User: Bacterial acyl carrier protein 2 offers an antibody an awkward site: loops and short helical stretches crowded with carboxylates, with only scattered nonpolar surface. Covering those charges takes away their water, so what should a binder supply in return?

The target sequence is: MTETEILERIRSIFQENFAIDPARVTPEAHLFEELDLDSIDAVDLAIKLQEMTGRRIKPEEFKSVRTVGDVIGAVQSLLAA

The starting antibody Fv is: VH: QVQLVQSGAEVKKPGASVKVSCKASGYTFTKYFIHWVRQAPGQGLEWMGRIRPRSGSTKYAPRLQDRVTMTRDTSTSTVYMELSSLRSEDTAVYYCARDLRSPSLTFDVWGQGTTVTVSS VL: DVVMTQSPLSLPVTLGQPASISCKSSQSLLTSTGVNFLNWFQQRPGQSPRRLIYKASIRASGVPDRFSGSGSGTDFTLKISRVEAEDVGVYYCMQDLKSRYTFGQGTRLEIK

In silico complex, binder last:
């Protein structure tokens, strides 16, 4: 998947599951300080990313994720493996 | 009809606490964040913090974080703001306002305000 | 936190004349999607605030078209094309890009 395709899928996840306006979901957007995700949302996000990629997400791969761009990078790494 | 109805005016002495309620009706309570904003007499609006009713998650203004607590009761569609160790400077009108994140509609509905007076 | 600075803080206006209020933010409120997360509120004497403008330029429902918002990034303007007596009050800008929302100091509009 291209970076653009990944971003559009992430926007759909955020709109459908977290009620976040897609206009807020940009690579530079901070998940907690700007998009206001909580701990429940973080768990749900991990589940949705596993569904999107077909891959399990390792806890260490997710511990440094802070921005939507970091999520995109994590997805790209999962798909490359 | 969408409403936020707040509890009545309070008169408190310095050092006491106050707890203000904000009851929501006419919409899905857990869909919207609730924020608290206060206004001292003759002054501007000061954001105090917000609560996400779905989870109870809070964020507070740094100046107030040691004294403010926000909670909610989903069974009654009500949020609460408690401010402790009251000072005369806390005399203000306290507002709740709702915040929709998708589509983004910030503070489209406000409560009527609750006057809190702190005097000796 | 994002600092919001309004000018002027006091704005006497003759009825029927235009009014213009400036708001500057310490950080850009423009996202890469082309949207500015800047709001304008009106507070009439003795009332709760009322939303006028969101996303910098979109009028809220029921707001007269004499109110308009413009600007992008860090510089924003609220304009009233022809001031009416009912427009007396205090106007606030507010950013909602960062989760700790912040207001400008307010601009008091008065009829002179």
């Amino acid at each position: 998947m291209t970076e653009t395709e990944i971003l559009e899928r992430i926007r759909s996840i955020f709109q459908e599951n977290f009620a976040i306006d897609p206009a807020r979901v940009t690579p530079e957007a901070h998940l907690f300080e700007e998009l206001d995700l909580d701990s429940i949302d973080a768990v749900d996000l991990a589940i949705k990313l596993q569904e999107m990629t077909g891959r399990r997400i390792k806890p260490e791969e997710f511990k440094s994720v802070r921005t939507v761009g970091d999520v995109i990078g994590a997805v790209q790494s999962l798909l490359a493996a | 009809q969408v409403q936020l109805v707040q509890s009545g005016a309070e008169v408190k002495k310095p050092g006491a606490s106050v707890k203000v309620s904000c009851k929501a009706s006419g919409y899905t309570f857990t869909k919207y964040f609730i924020h608290w904003v206060r206004q001292a007499p003759g002054q501007g609006l000061e954001w105090m913090g917000r609560i996400r009713p779905r989870s109870g998650s809070t964020k507070y203004a740094p100046r107030l974080q040691d004294r403010v607590t926000m909670t909610r009761d989903t069974s009654t569609s009500t949020v609460y703001m408690e401010l402790s160790s009251l000072r005369s400077e806390d005399t203000a009108v306290y507002y709740c306002a709702r915040d929709l994140r998708s589509p983004s509609l910030t503070f489209d509905v406000w409560g009527q305000g609750t006057t809190v007076t702190v005097s000796s | 936190d994002v600092v919001m600075t309004q000018s002027p803080l006091s704005l006497p206006v003759t009825l029927g004349q235009p009014a213009s209020i400036s708001c500057k933010s310490s950080q850009s409120l423009l996202t890469s999607t082309g949207v500015n997360f800047l709001n304008w509120f009106q507070q009439r004497p003795g009332q709760s605030p009322r939303r006028l403008i969101y996303k910098a330029s979109i009028r809220a429902s029921g707001v007269p078209d004499r109110f308009s918002g413009s600007g992008s990034g860090t510089d924003f303007t609220l304009k009233i094309s022809r001031v009416e007596a009912e427009d007396v009050g205090v106007y606030y800008c507010m950013q909602d890009l960062k989760s700790r929302y912040t207001f400008g100091q307010g601009t008091r509009l008065e009829i002179k």

Model: Generally, opposite charges or hydrogen-bond donors. Every structure and binding outcome discussed here is computed, not measured. Numbering runs sequentially along each chain, and each candidate is made from and compared with the running best, initially the starting Fv.

User: What does light-chain K98→T do in CDR-L3?

Model: It is predicted to be neutral, so the running best stands. Lysine forms a salt bridge with target E34, while threonine finds no lasting partner. That bridge appears dispensable in this background.

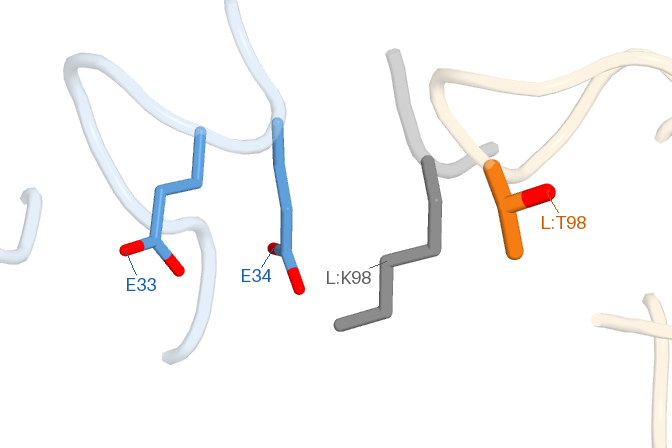
Light-chain K98→T beside target E33 and E34, with the old side chain gray, the new one orange and target residues blue. Here and below, any dashes link polar atoms that lie close in one sampled model; the text counts only contacts that most of the models share.

User: And heavy-chain R54→Y in CDR-H2?

Model: The candidate ties and is not kept. Arginine pairs with target D38 and D41; tyrosine holds neither. Heavy-chain S57 gains a hydrogen bond to target D38, which may partly compensate.

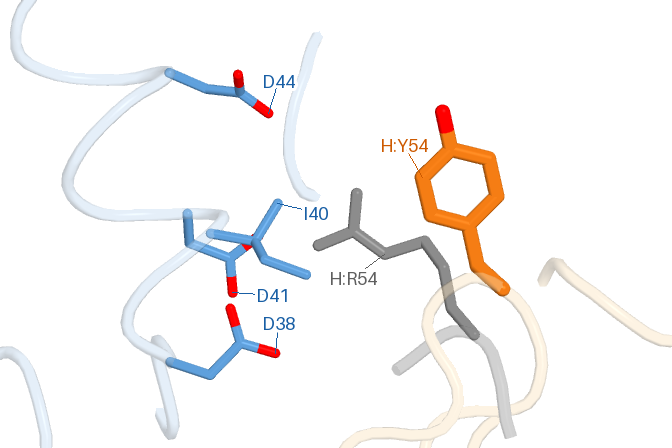
Heavy-chain R54→Y with target D38, I40, D41 and D44.

User: What about heavy-chain R54→K?

Model: This too is predicted to be neutral, and arginine stays. Lysine retains the charge but loses the bridges to target D38 and D41. Both substitutions suggest that this position contributes little.

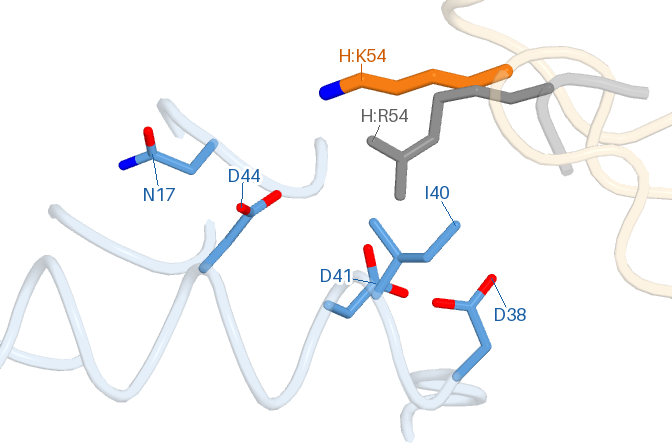
Heavy-chain R54→K with target N17, D38, I40, D41 and D44.

User: How does light-chain F37→S fare in CDR-L1?

Model: It is far inferior by the score and is dropped. The phenyl ring rests against target A23 and R24, covering surface that serine is probably too small to reach. The candidate has no reliably modelled binding arrangement, so its new contacts are unknown.

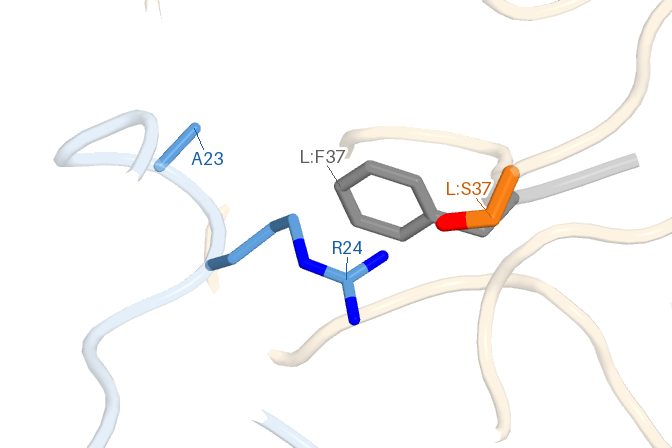
Light-chain F37→S with target A23 and R24.

User: What about light-chain S32→Q in the same loop?

Model: The score is essentially unchanged, and serine remains. It only grazes target T26, whereas the longer glutamine hydrogen-bonds to target E28. That bond may merely replace one with water.

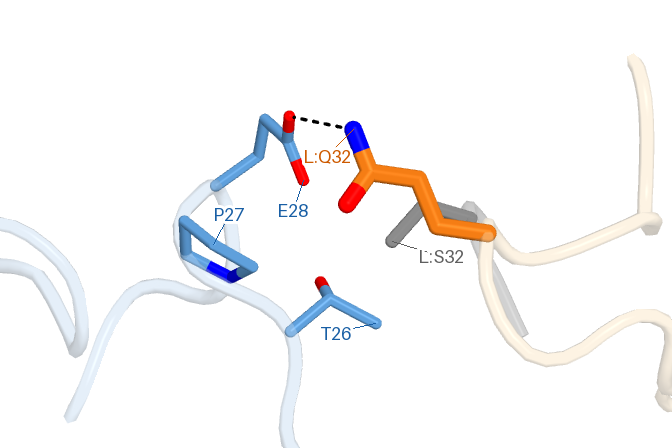
Light-chain S32→Q with target T26, P27 and E28.

User: And its neighbor, light-chain T31→V?

Model: This is predicted to be beneficial and becomes the running best. Threonine hydrogen-bonds to the backbone of target A23. Valine, with a methyl replacing the hydroxyl, lies against target T26, as light-chain T33 now does too. Nonpolar contact may suit this spot better, although other contacts also shift: light-chain V35 leaves target A23, and heavy-chain R54 loses its bridge to target D38.

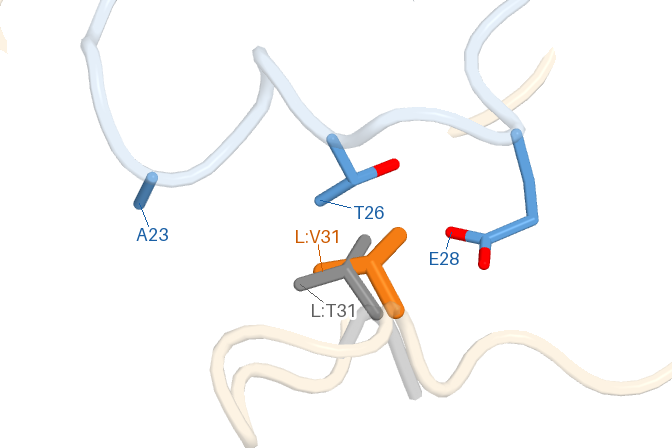
Light-chain T31→V with target A23, T26 and E28.

User: What follows from heavy-chain F33→S in CDR-H1?

Model: The candidate is superior by the score and is carried forward. The ring only brushes target D36, and serine makes no persistent contact. However, heavy-chain R52 gains a salt bridge to that aspartate, and heavy-chain R101 bonds to the backbone of target F18, while heavy-chain S102 loses some packing. Removing the ring plausibly lets a better partner reach the carboxylate.

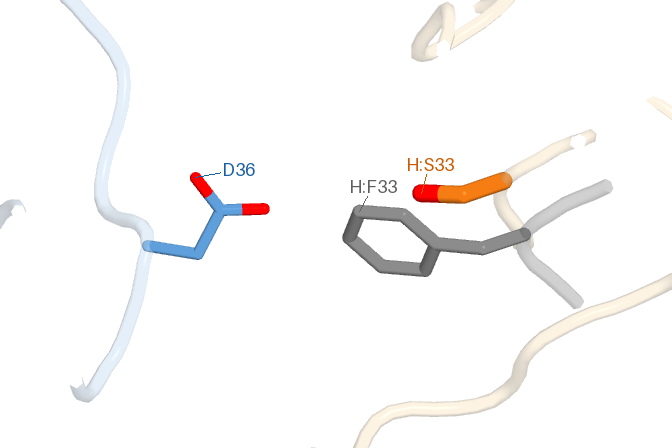
Heavy-chain F33→S with target D36.

User: How about heavy-chain R52→H in CDR-H2?

Model: It comes out level and is not adopted. Arginine forms salt bridges with target D36, D38 and D41. Histidine gives these up but hydrogen-bonds to the side chain and backbone of target D36 and touches target D38, which seems to be enough.

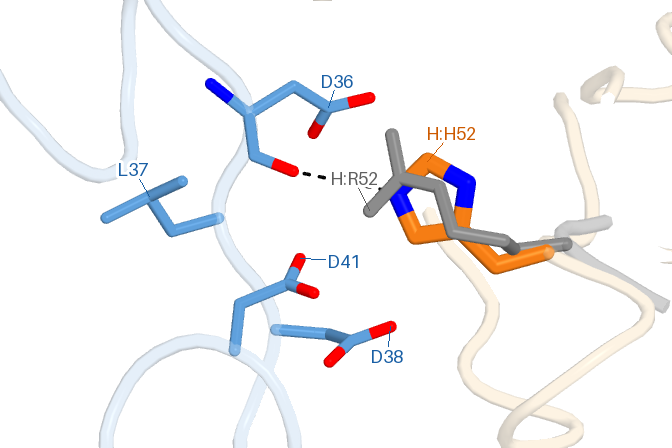
Heavy-chain R52→H with target D36, L37, D38 and D41.

User: What does light-chain D96→Y do in CDR-L3?

Model: It is predicted to be deleterious, so aspartate stays. The backbone hydrogen bond to target R24 survives, but the salt bridge disappears. This basic residue on an acidic surface apparently favors a negative partner, and contacts gained elsewhere do not make up the difference.

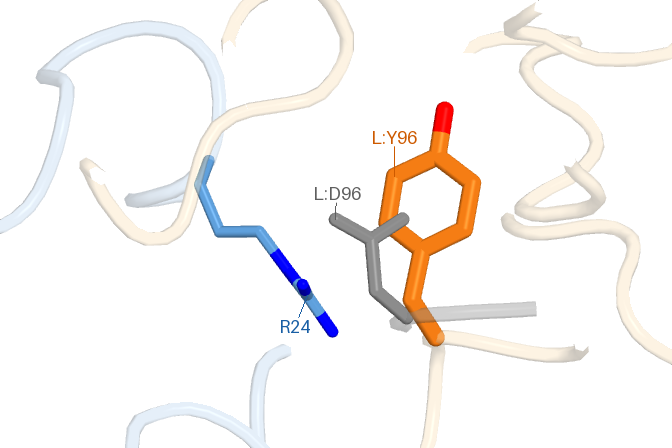
Light-chain D96→Y with target R24.

User: And light-chain K98→Y?

Model: By the score it is far inferior, and it is discarded. Tyrosine still lies against target E34 but lacks lysine's salt bridge. Since threonine loses that bridge harmlessly in the starting Fv, the contacts do not explain so large a drop.

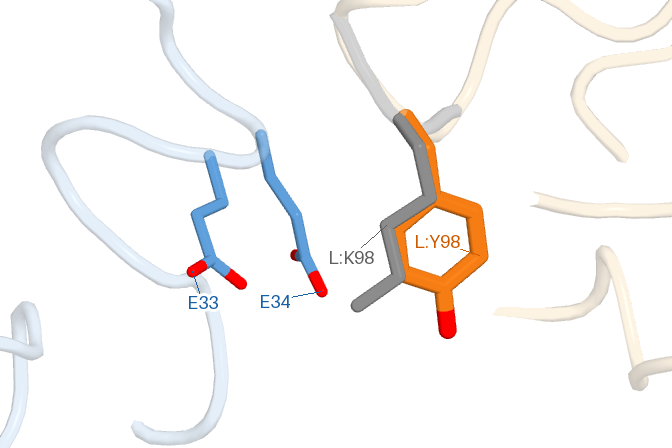
Light-chain K98→Y with target E33 and E34.

User: What about heavy-chain P103→K in CDR-H3?

Model: It is predicted to be strongly beneficial and becomes the running best. Proline sits against target D21, which lysine hardly reaches. The gains are next door: heavy-chain S104 hydrogen-bonds to target D21 and R24, and heavy-chain S102 settles against target A19, though some contacts with target D38 and F18 lapse. Releasing proline's backbone constraint may let the loop fit better, and positive charge may help near an acidic surface.

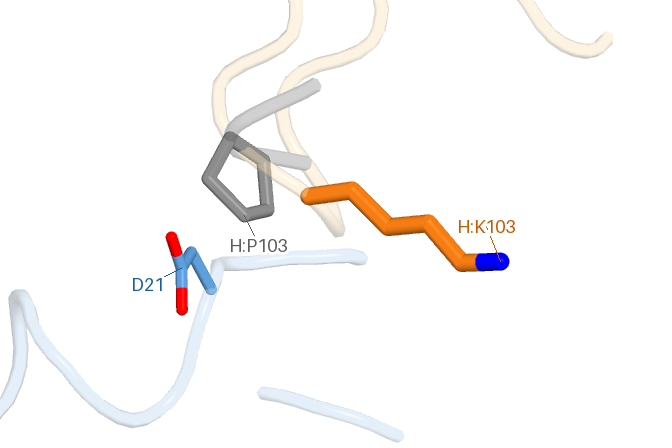
Heavy-chain P103→K with target D21.

User: How does light-chain R100→Q fare in CDR-L3?

Model: The prediction is neutral, leaving the running best unchanged. Neither side chain engages the target consistently, so this charge seems unimportant.

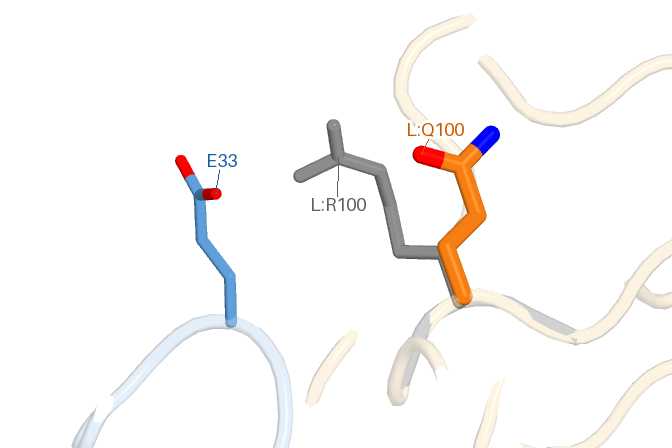
Light-chain R100→Q with target E33.

User: And heavy-chain R50→I in CDR-H2?

Model: This substitution is predicted to be strongly deleterious and is rejected. Arginine forms a salt bridge with target D36, while isoleucine makes no stable contact. Light-chain L97 and S99 also lose their packing against target E34 and D36, respectively. The bridge probably anchors this acidic loop.

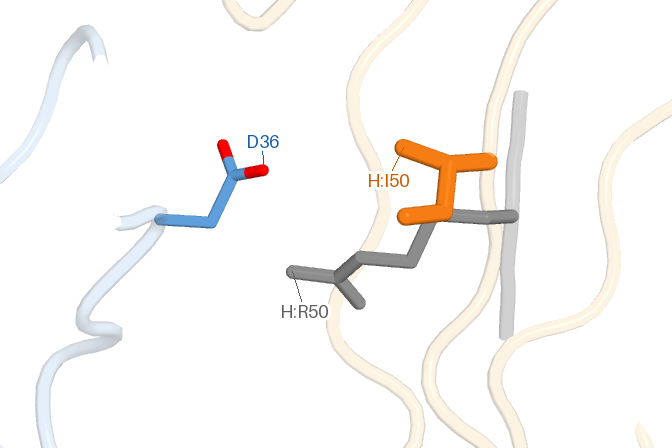
Heavy-chain R50→I with target D36.

User: What does light-chain K98→Y do on the present running best?

Model: Here it is predicted to be neutral, and lysine is retained. Again tyrosine touches target E34 without the salt bridge. The background differs from the earlier attempt only by heavy-chain P103→K, so tolerance appears to depend on context in a way the local contacts do not reveal.

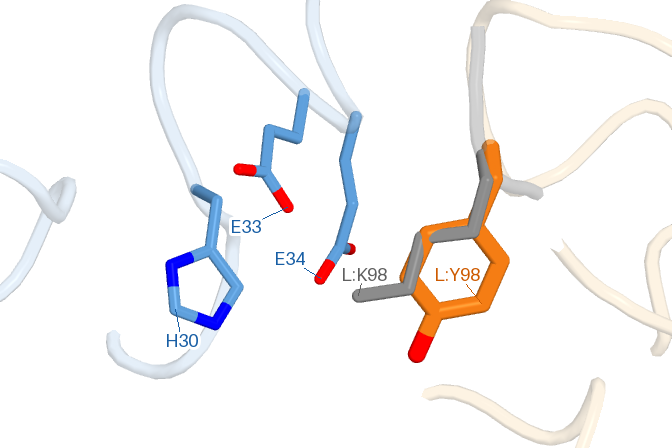
Light-chain K98→Y with target H30, E33 and E34.

User: What about heavy-chain R52→I?

Model: The candidate is far inferior by the score, so arginine stays. Isoleucine touches target D38 but forfeits the bridges to target D36, D38 and D41 and the hydrogen bond to the target D36 backbone. Heavy-chain R101 also loses its backbone bond to target D21. Given that histidine is tolerated earlier, the likely requirement is polar bonding, with or without salt bridges.

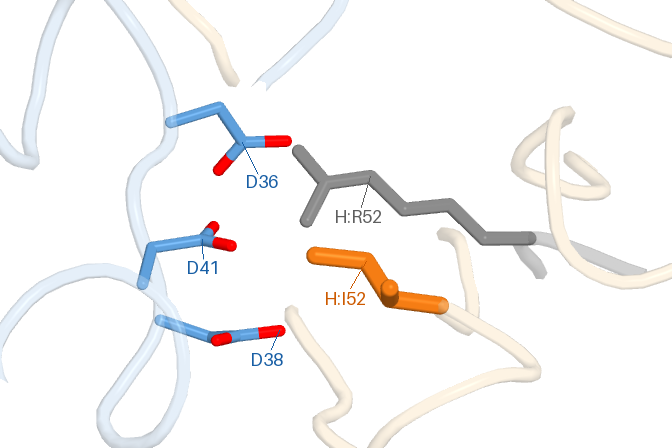
Heavy-chain R52→I with target D36, D38 and D41.

User: How about heavy-chain S102→F in CDR-H3?

Model: It is predicted to be deleterious and is set aside. Phenylalanine preserves serine's backbone bond and packing with target A19, and also reaches target Q15. These contacts leave the decline unexplained, though a large nonpolar ring may be costly here.

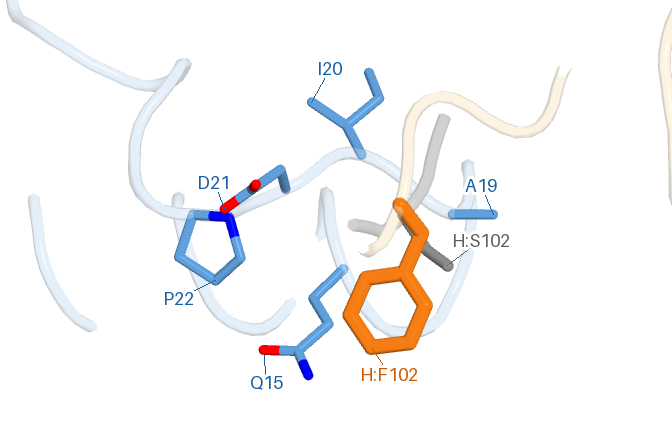
Heavy-chain S102→F with target Q15, A19, I20, D21 and P22.

User: And light-chain T33→S in CDR-L1?

Model: It scores about the same, and threonine stays. Both residues touch target A23 and hydrogen-bond to its backbone, suggesting that threonine's methyl adds little.

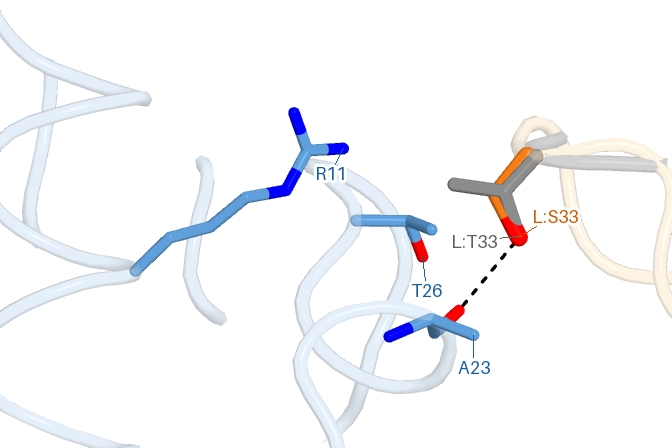
Light-chain T33→S with target R11, A23 and T26.

User: Which candidate ranks highest overall?

Model: The one combining light-chain T31→V with heavy-chain F33→S and P103→K. It is far superior to the start by the score, and its interface is confidently predicted.

Its sequence is: VH: QVQLVQSGAEVKKPGASVKVSCKASGYTFTKYSIHWVRQAPGQGLEWMGRIRPRSGSTKYAPRLQDRVTMTRDTSTSTVYMELSSLRSEDTAVYYCARDLRSKSLTFDVWGQGTTVTVSS VL: DVVMTQSPLSLPVTLGQPASISCKSSQSLLVSTGVNFLNWFQQRPGQSPRRLIYKASIRASGVPDRFSGSGSGTDFTLKISRVEAEDVGVYYCMQDLKSRYTFGQGTRLEIK

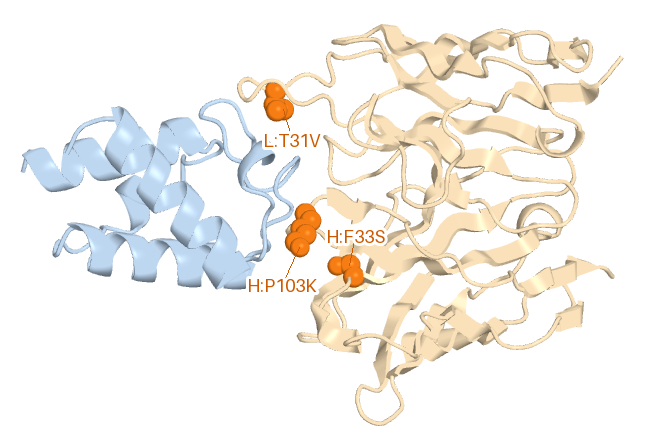
The whole final complex, with the target pale blue, the binder pale orange and side chains that differ from the start as orange spheres.

User: So what does this target want from a binder?

Model: The predictions favor well-placed polar partners around target D36: arginine at heavy-chain 50, a hydrogen-bonding arginine or histidine at heavy-chain 52, and a small residue at heavy-chain 33 that seems to leave them room. Around target A23, R24 and T26, they favor an aromatic ring at light-chain 37, a carboxylate at light-chain 96 and a small nonpolar side chain at light-chain 31. Along target A19 to D21, they favor a CDR-H3 that bonds through its backbone and heavy-chain S104, with serine over phenylalanine at heavy-chain 102 and lysine over proline at heavy-chain 103.

Not every charge counts equally: heavy-chain R54 and light-chain R100 tolerate the replacements tried, while light-chain K98 does so only in some backgrounds, making lysine the safer choice. Above all, the predictions argue against putting aliphatic side chains at heavy-chain 50 or 52, facing the target's aspartates, and against stripping the ring from light-chain F37.